Designing a nanobody against a Micromonospora flavin reductase

The target is a flavin reductase from Micromonospora, or possibly one domain of it: MSRPRRVETPYPDPGTPEAHVPRRPGWECAGCGLDWPCLDRRRRLLAEYAGNRIALAVLLASYMMDALAERPDLPAAGLRTRFLSWLPRRF

The starting binder is a 117-residue nanobody: EVQLVESGGGLVQTGGSLRLSCTASGSILGFNYMGWYRQVPGTQYELVAGITSGGRTDYEDSVKGRFTISRDNAKNTLYLQMNSLKPEDTGMYYCAGYNAAKRKVSWGQGTQVTVSS

Co-folded model of the target and the binder:
């Protein structure tokens, strides 16, 4: 934390056009325009959190709760599937 | 950094109840989101219940109506009331929190819940 001002996060460096971060409040991917988390973001998150799956699950659940509040026009079950269903959970 | 310690697990018969507690070493006000996760034997972790700082809750479908999450900011404690327990609820239960300002996730070492038939 002491060297650069960059946070330790799955987000790429600011200013890259390939930054697959969520735009709020719509929750589309800034990098590709698809629903966030997009496929590219999912792959990178799984790799980055490979030894730390509970941390990934908590992060995505926190974002899901934000999206539920910011997109009340979308079905809650759909948002839950979108944020959580791709996470490793069972057998 | 804030440490989380779970307690309240144990052996209980089907249909029974347990209340899990998660006590923080410091203030939980910095956690925008807190949740309970369980590790079912042979699997990765799954979300059981979550709660935001504003009190909005979310539950896994299999526990809706049986489990209740709550947080007590004054006691720096997160709770999970588990009623009508089933053998499928057996697992190691972890308390976790996300601090959005610090972009940091914290979690405890877990408490075992075993539900016998």
């Amino acid at each position: 934390m002491s060297r650069p001002r960059r946070v330790e996060t799955p987000y790429p460096d600011p200013g890259t056009p390939e930054a697959h971060v969520p735009r709020r409040p719509g929750w589309e991917c800034a990098g590709c325009g698809l629903d966030w988390p997009c496929l590219d973001r999912r792959r990178r998150l799984l790799a980055e959190y490979a030894g730390n799956r509970i941390a990934l699950a908590v992060l995505l659940a926190s974002y899901m709760m934000d999206a539920l509040a910011e997109r009340p026009d979308l079905p809650a079950a759909g948002l839950r599937t979108r944020f959580l269903s791709w996470l490793p959970r069972r057998f | 950094e804030v440490q989380l310690v779970e307690s309240g697990g144990g052996l209980v018969q089907t249909g029974g109840s347990l209340r899990l507690s998660c006590t923080a070493s410091g203030s939980i006000l910095g956690f925008n989101y807190m949740g309970w996760y369980r590790q079912v034997p042979g699997t990765q972790y799954e979300l059981v219940a979550g709660i935001t700082s504003g009190g909005r809750t979310d539950y896994e479908d299999s526990v809706k109506g049986r489990f209740t999450i709550s947080r007590d900011n004054a006691k720096n404690t997160l709770y999970l009331q588990m009623n009508s327990l089933k053998p499928e609820d057996t697992g190691m239960y972890y308390c976790a929190g996300y601090n959005a300002a610090k972009r940091k996730v914290s979690w405890g070492q877990g408490t075992q819940v075993t539900v016998s038939s």

The site centers on the target's helical stretch from R53 to A69, rich in nonpolar side chains, with R80, L84 and the L87–F91 loop nearby. Binder Y33, T52 and Y98 lie along this stretch, framework Y37, Y45 and W107 cover its early turns, and D58 forms a salt bridge with target R80. Numbering runs sequentially along each chain, without an antibody scheme. All structures and outcomes here come from computer predictions of the interface, not from measurement.

What does L29F+A100L do to the starting design? It scores below it. These binder positions, in CDR1 and CDR3, make no lasting contact with the target before or after enlargement, so the contacts leave the loss unexplained.

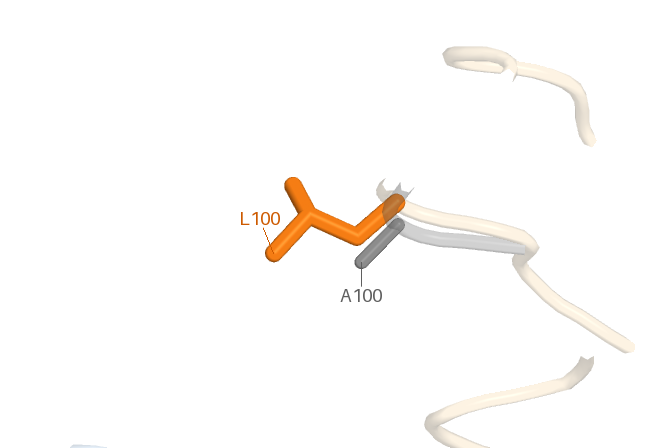
A100L, with no target residue near enough to draw; in the close-ups, old side chains are gray, new ones orange and target residues blue. Each close-up shows one of several predicted models, with close polar atoms joined by dashes; the text goes by what most predictions agree on, which may be fewer bonds.

How does T52D+D58Q+Y98V fare? It is a predicted loss. In CDR2, D52 only grazes target M65, where threonine packed, and neutral Q58 gives up M64 and the R80 salt bridge. In CDR3, the shorter V98 trades target L59 for V58. Any of these could contribute.

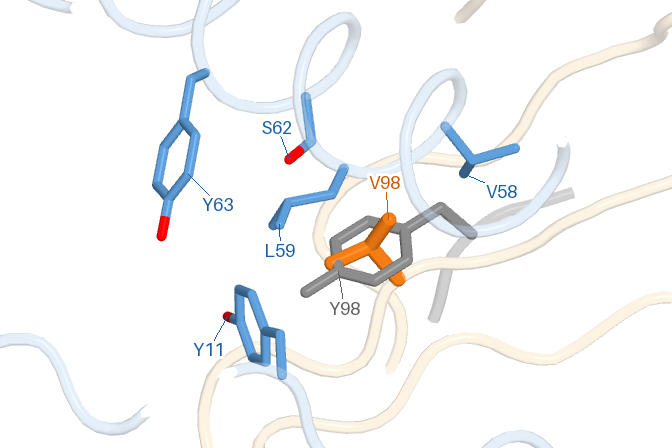
Y98V beside target V58, L59 and S62.

What about T57D+D58S+Y98S? This variant is predicted to destabilize the complex. Binder position 57 stays peripheral, while S58 loses target M64 and R80. S98 hydrogen-bonds to target S62 but no longer covers L59. The pose shifts, bringing binder R103 near the like-charged target R41, and the new hydrogen bonds apparently do not compensate.

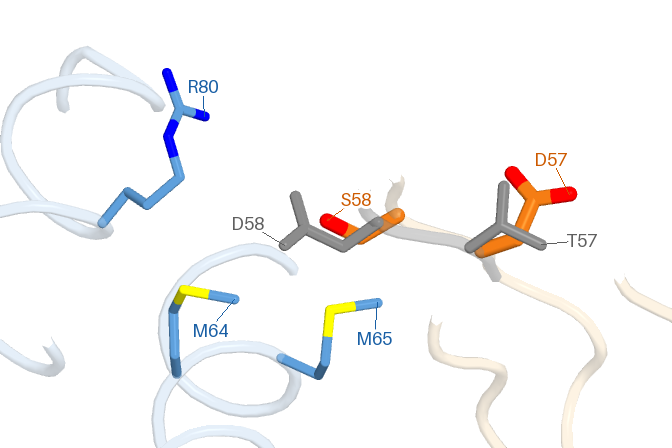
D58S and T57D with target M64, M65 and R80.

What comes of Y33I+G97S+R103M? The predicted loss is large, and no reliable binding pose emerges. Binder Y33 in CDR1 had covered target V58, A61, S62 and M65, whereas G97 and R103 were marginal contacts. Replacing the ring with a beta-branched side chain may matter, but is not tested alone.

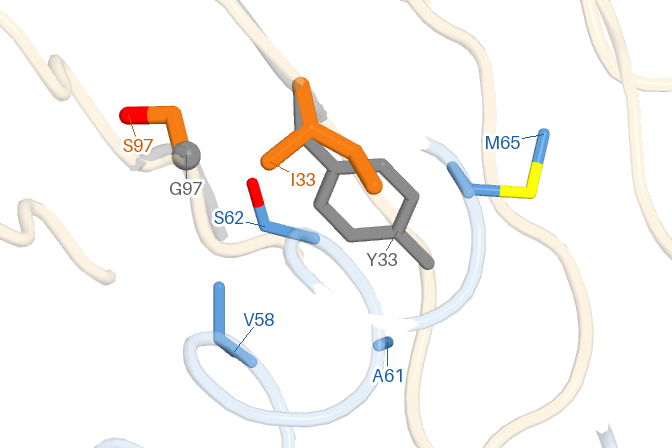
Y33I and G97S laid onto the earlier pose, with target V58, A61, S62 and M65.

And Y33R+D58N+Y59S+A96L? It scores far below the running best, with no dependable pose. It puts a charge where binder Y33 met a largely nonpolar surface, neutralizes the partner of target R80, and enlarges A96, which already rested against target V58. Binder Y59 had only brushed R80.

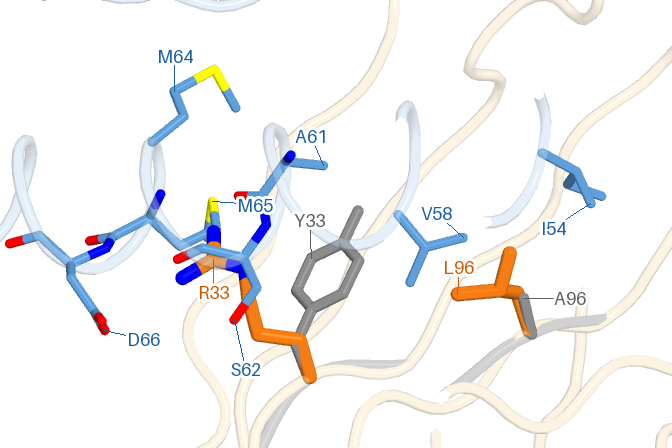
Y33R and A96L laid onto the earlier pose, with target V58, A61, S62 and M65.

Where does G30S+T52Y+T57I+A101V land? It is predicted to destabilize the complex greatly, leaving the pose uncertain. Of these binder residues, only T52 packed against the target, at M65. Tyrosine may be too bulky there, though the other substitutions could also disturb the loops.

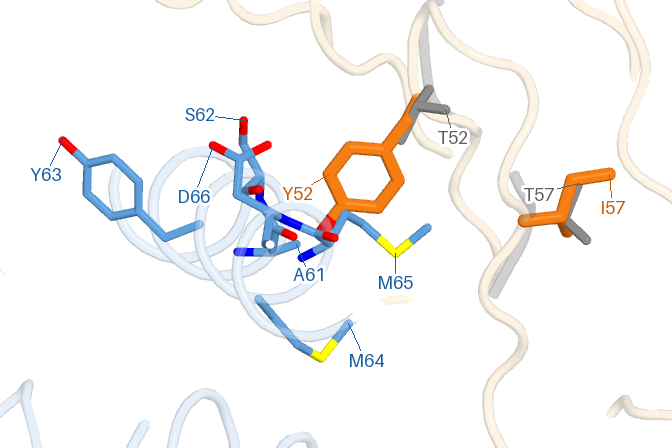
T52Y and T57I laid onto the earlier pose, with target M64, M65 and D66.

What is the effect of D58E+Y98F? It brings a large predicted loss and no trustworthy pose. Glutamate keeps the charge that paired with target R80, and phenylalanine keeps the ring that lay on target L59 and S62. The old contacts do not explain why one added methylene and one removed hydroxyl cost so much.

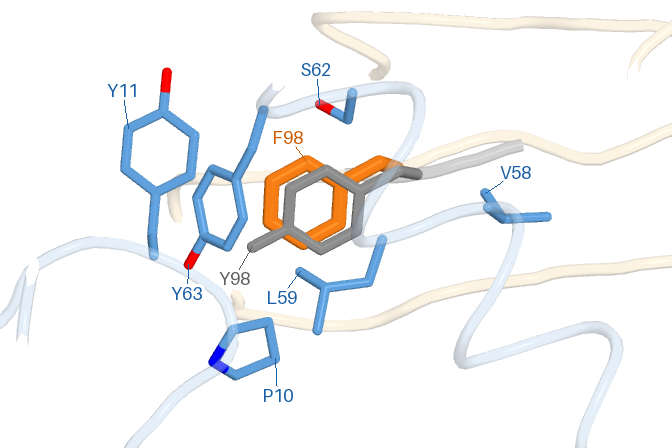
Y98F near target Y11, L59, S62 and Y63.

How does Y33F+R103G compare? It scores above the starting design and becomes the running best. F33 keeps the tyrosine's contacts with target V58, A61, S62 and M65, suggesting the hydroxyl is dispensable. G103 drops faint contacts near the target's N-terminus. As the pose shifts, binder D58 reaches target L68 and binder D61 forms a salt bridge with R80, which may contribute.

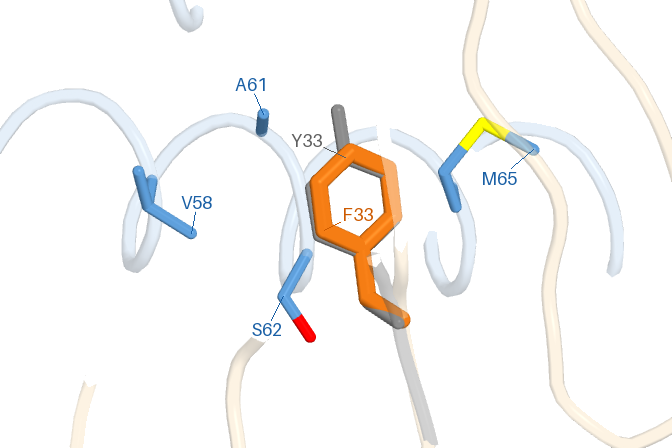
Y33F against target V58, A61, S62 and M65.

What follows from F33H+R56Q+Y59R+G97H? The result is a predicted loss. H33 hydrogen-bonds to target D66 but leaves V58 and A61, and Q56 loosens the contact with target A69. Binder positions 59 and 97 remain marginal. The shifted pose adds framework contacts but takes binder D58 off target M65, so the cost may be spread across several positions.

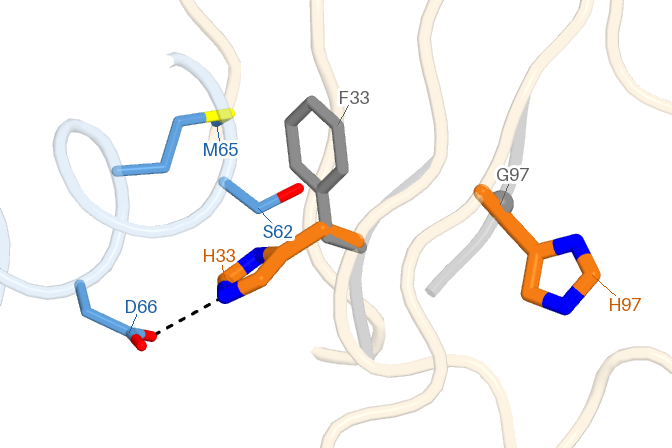
F33H and G97H with target S62, M65 and D66, the old binder laid onto the new pose.

What happens with F33N+Y98L+N99D? It is predicted to stabilize the complex and is carried forward. N33's amide hydrogen-bonds to target D66 and the S62 backbone while staying against M65. L98 preserves packing on target L59 and S62, and D99 makes no steady contact. In the shifted pose, binder Y37 gains target A57 and A61, and Q44 pairs backbones with target R89. The histidine variant gained those framework contacts too, so they cannot be the whole explanation.

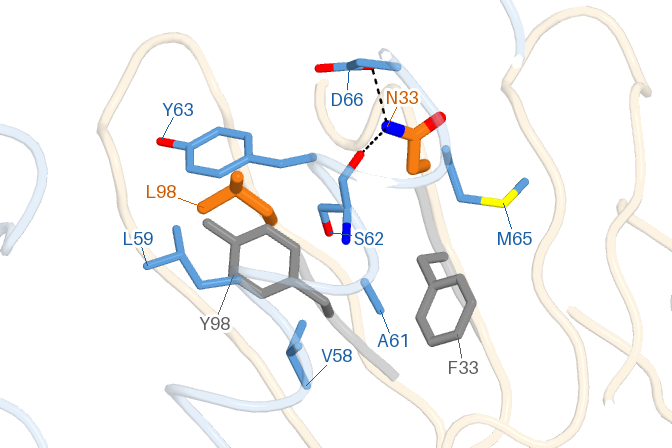
F33N and Y98L with target L59, S62, M65 and D66.

How does N33L+D58N+L98Y+G103R turn out? It is a predicted gain and the new running best. L33 exchanges hydrogen bonds for nonpolar packing that takes in target A61. N58 swaps the R80 salt bridge for a hydrogen bond and lies against target M64 and M65. The restored Y98 covers target L59 and S62, and R103 just brushes T9. Snugger packing around M65 is a plausible reason, though no substitution is isolated.

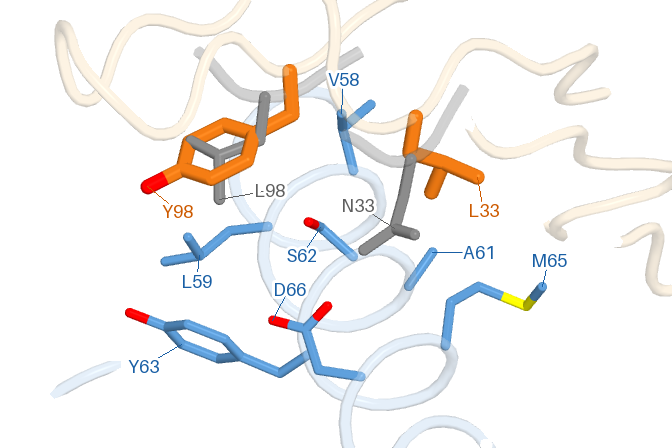
N33L and L98Y with target L59, A61, S62 and M65.

What does L33N+R56G+G97D yield? It scores about level with the running best, which stays. N33 regains hydrogen bonds to target S62 and D66, while binder N58 moves from target M64 and M65 to L68. G56 sheds only weak contacts, and D97 hardly reaches target V58. Polar bonding and nonpolar packing may roughly offset each other.

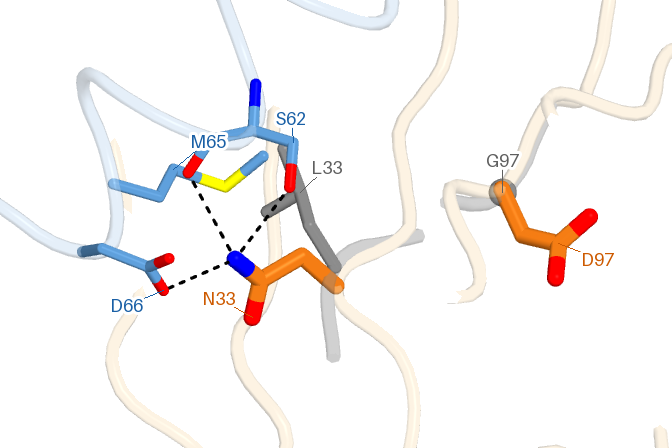
L33N and G97D with target S62, M65 and D66, the old binder laid onto the new pose.

What about T57R+Y98P+V105Y? It scores far below the running best and has no reliable pose. Binder T57 was peripheral, but proline removes the ring covering target L59 and S62 and constrains the CDR3 backbone. Tyrosine may also crowd target A55 and V58, where the compact V105 fitted.

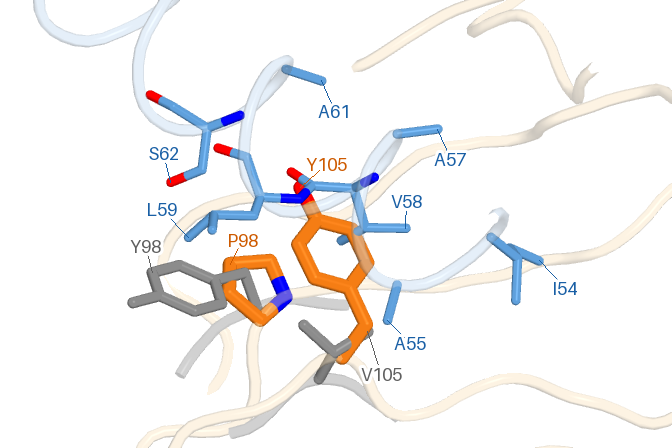
V105Y and Y98P laid onto the earlier pose, with target A55, V58, L59 and S62.

How does L33M+Y59Q+Y98K+R103D compare? It is predicted to destabilize the complex. M33 and K98 keep their predecessors' target partners, and Q59 and D103 touch the target only lightly. The contacts offer little explanation, although lysine's charge may sit poorly beside target L59.

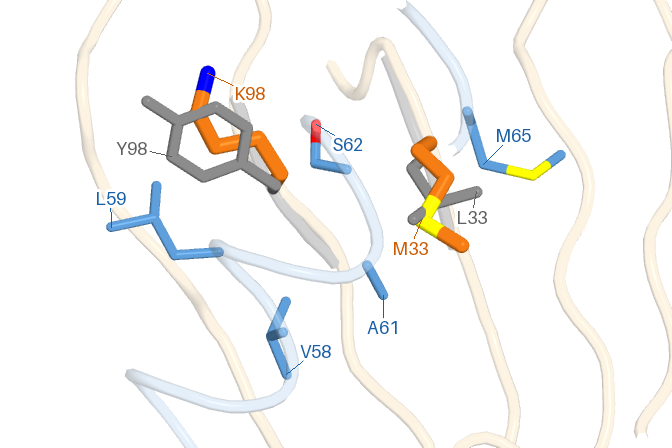
L33M and Y98K with target L59, A61, S62 and M65.

What comes of L33T+R103S? The predicted change is negligible, so the running best stands. The smaller T33 keeps target S62 and M65 but releases A61, which binder L47 picks up. S103 loses a faint contact with target T9, suggesting that arginine adds little there.

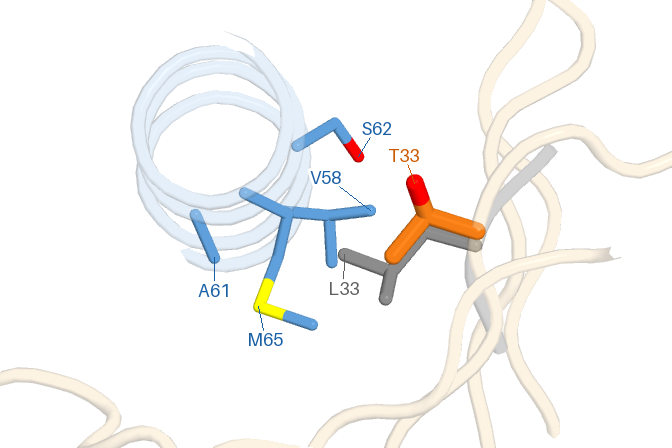
L33T beside target A61, S62 and M65.

And T57D+N58D+A101F? This is a large predicted loss, without a dependable pose. Binder T57 only skimmed target M65, and A101 had no steady contact. Aspartate at 58 paired with target R80 in earlier designs, so it is hard to blame alone. Adjacent negative charges or an exposed phenylalanine might unsettle the loops.

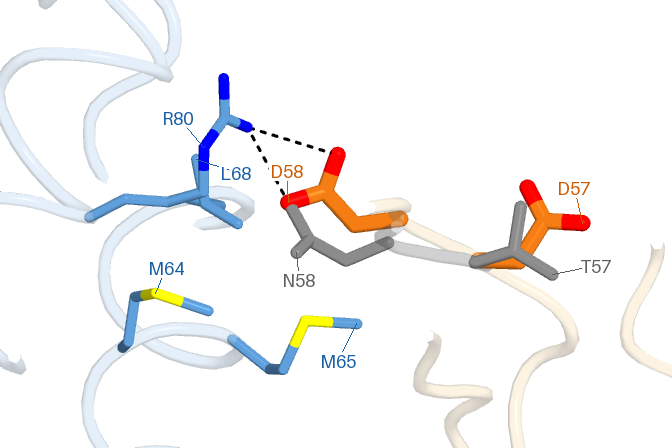
N58D and T57D with target M64, M65, L68 and R80.

The best design overall comes from N33L+D58N+L98Y+G103R. It differs from the start by Y33L+D58N+N99D, scores far above it, and has a confidently predicted interface: EVQLVESGGGLVQTGGSLRLSCTASGSILGFNLMGWYRQVPGTQYELVAGITSGGRTNYEDSVKGRFTISRDNAKNTLYLQMNSLKPEDTGMYYCAGYDAAKRKVSWGQGTQVTVSS

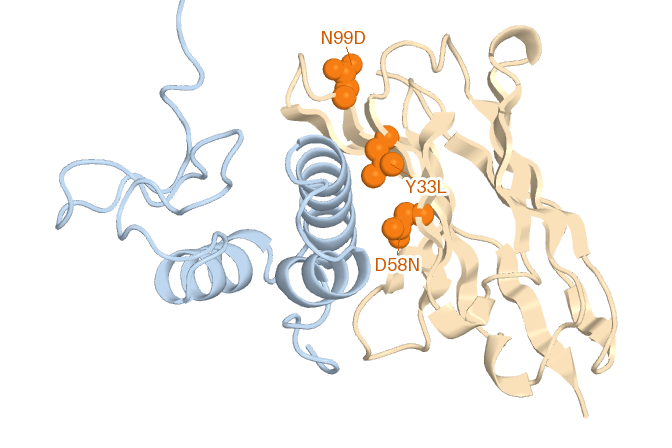
The final complex, target pale blue and binder pale orange, with side chains that differ from the start as orange spheres.

The predictions favor broad, mostly nonpolar coverage of the target's helix. Binder Y45, Y94 and W107 surround target I54, Y37 covers A57, V58 and A61, and V105 rests on A55 and V58. At the site's edges, binder Q44 and L47 make backbone hydrogen bonds involving target R89 and R80, respectively.

At binder position 33, they favor a neutral side chain against target S62 and M65: leucine for packing, with asparagine or threonine appearing in comparable designs. Position 98 suits tyrosine or leucine over target L59 and S62. Position 58 suits asparagine or aspartate, depending on context, to span target M65 and R80, and a salt bridge is not required. Position 103 appears tolerant.

The predictions argue against replacing binder T52, enlarging A96 or V105, lengthening position 58, or putting a very small, charged or proline residue at 98. Each of these came with other substitutions, so they are cautions about combinations and remain unproven for single residues.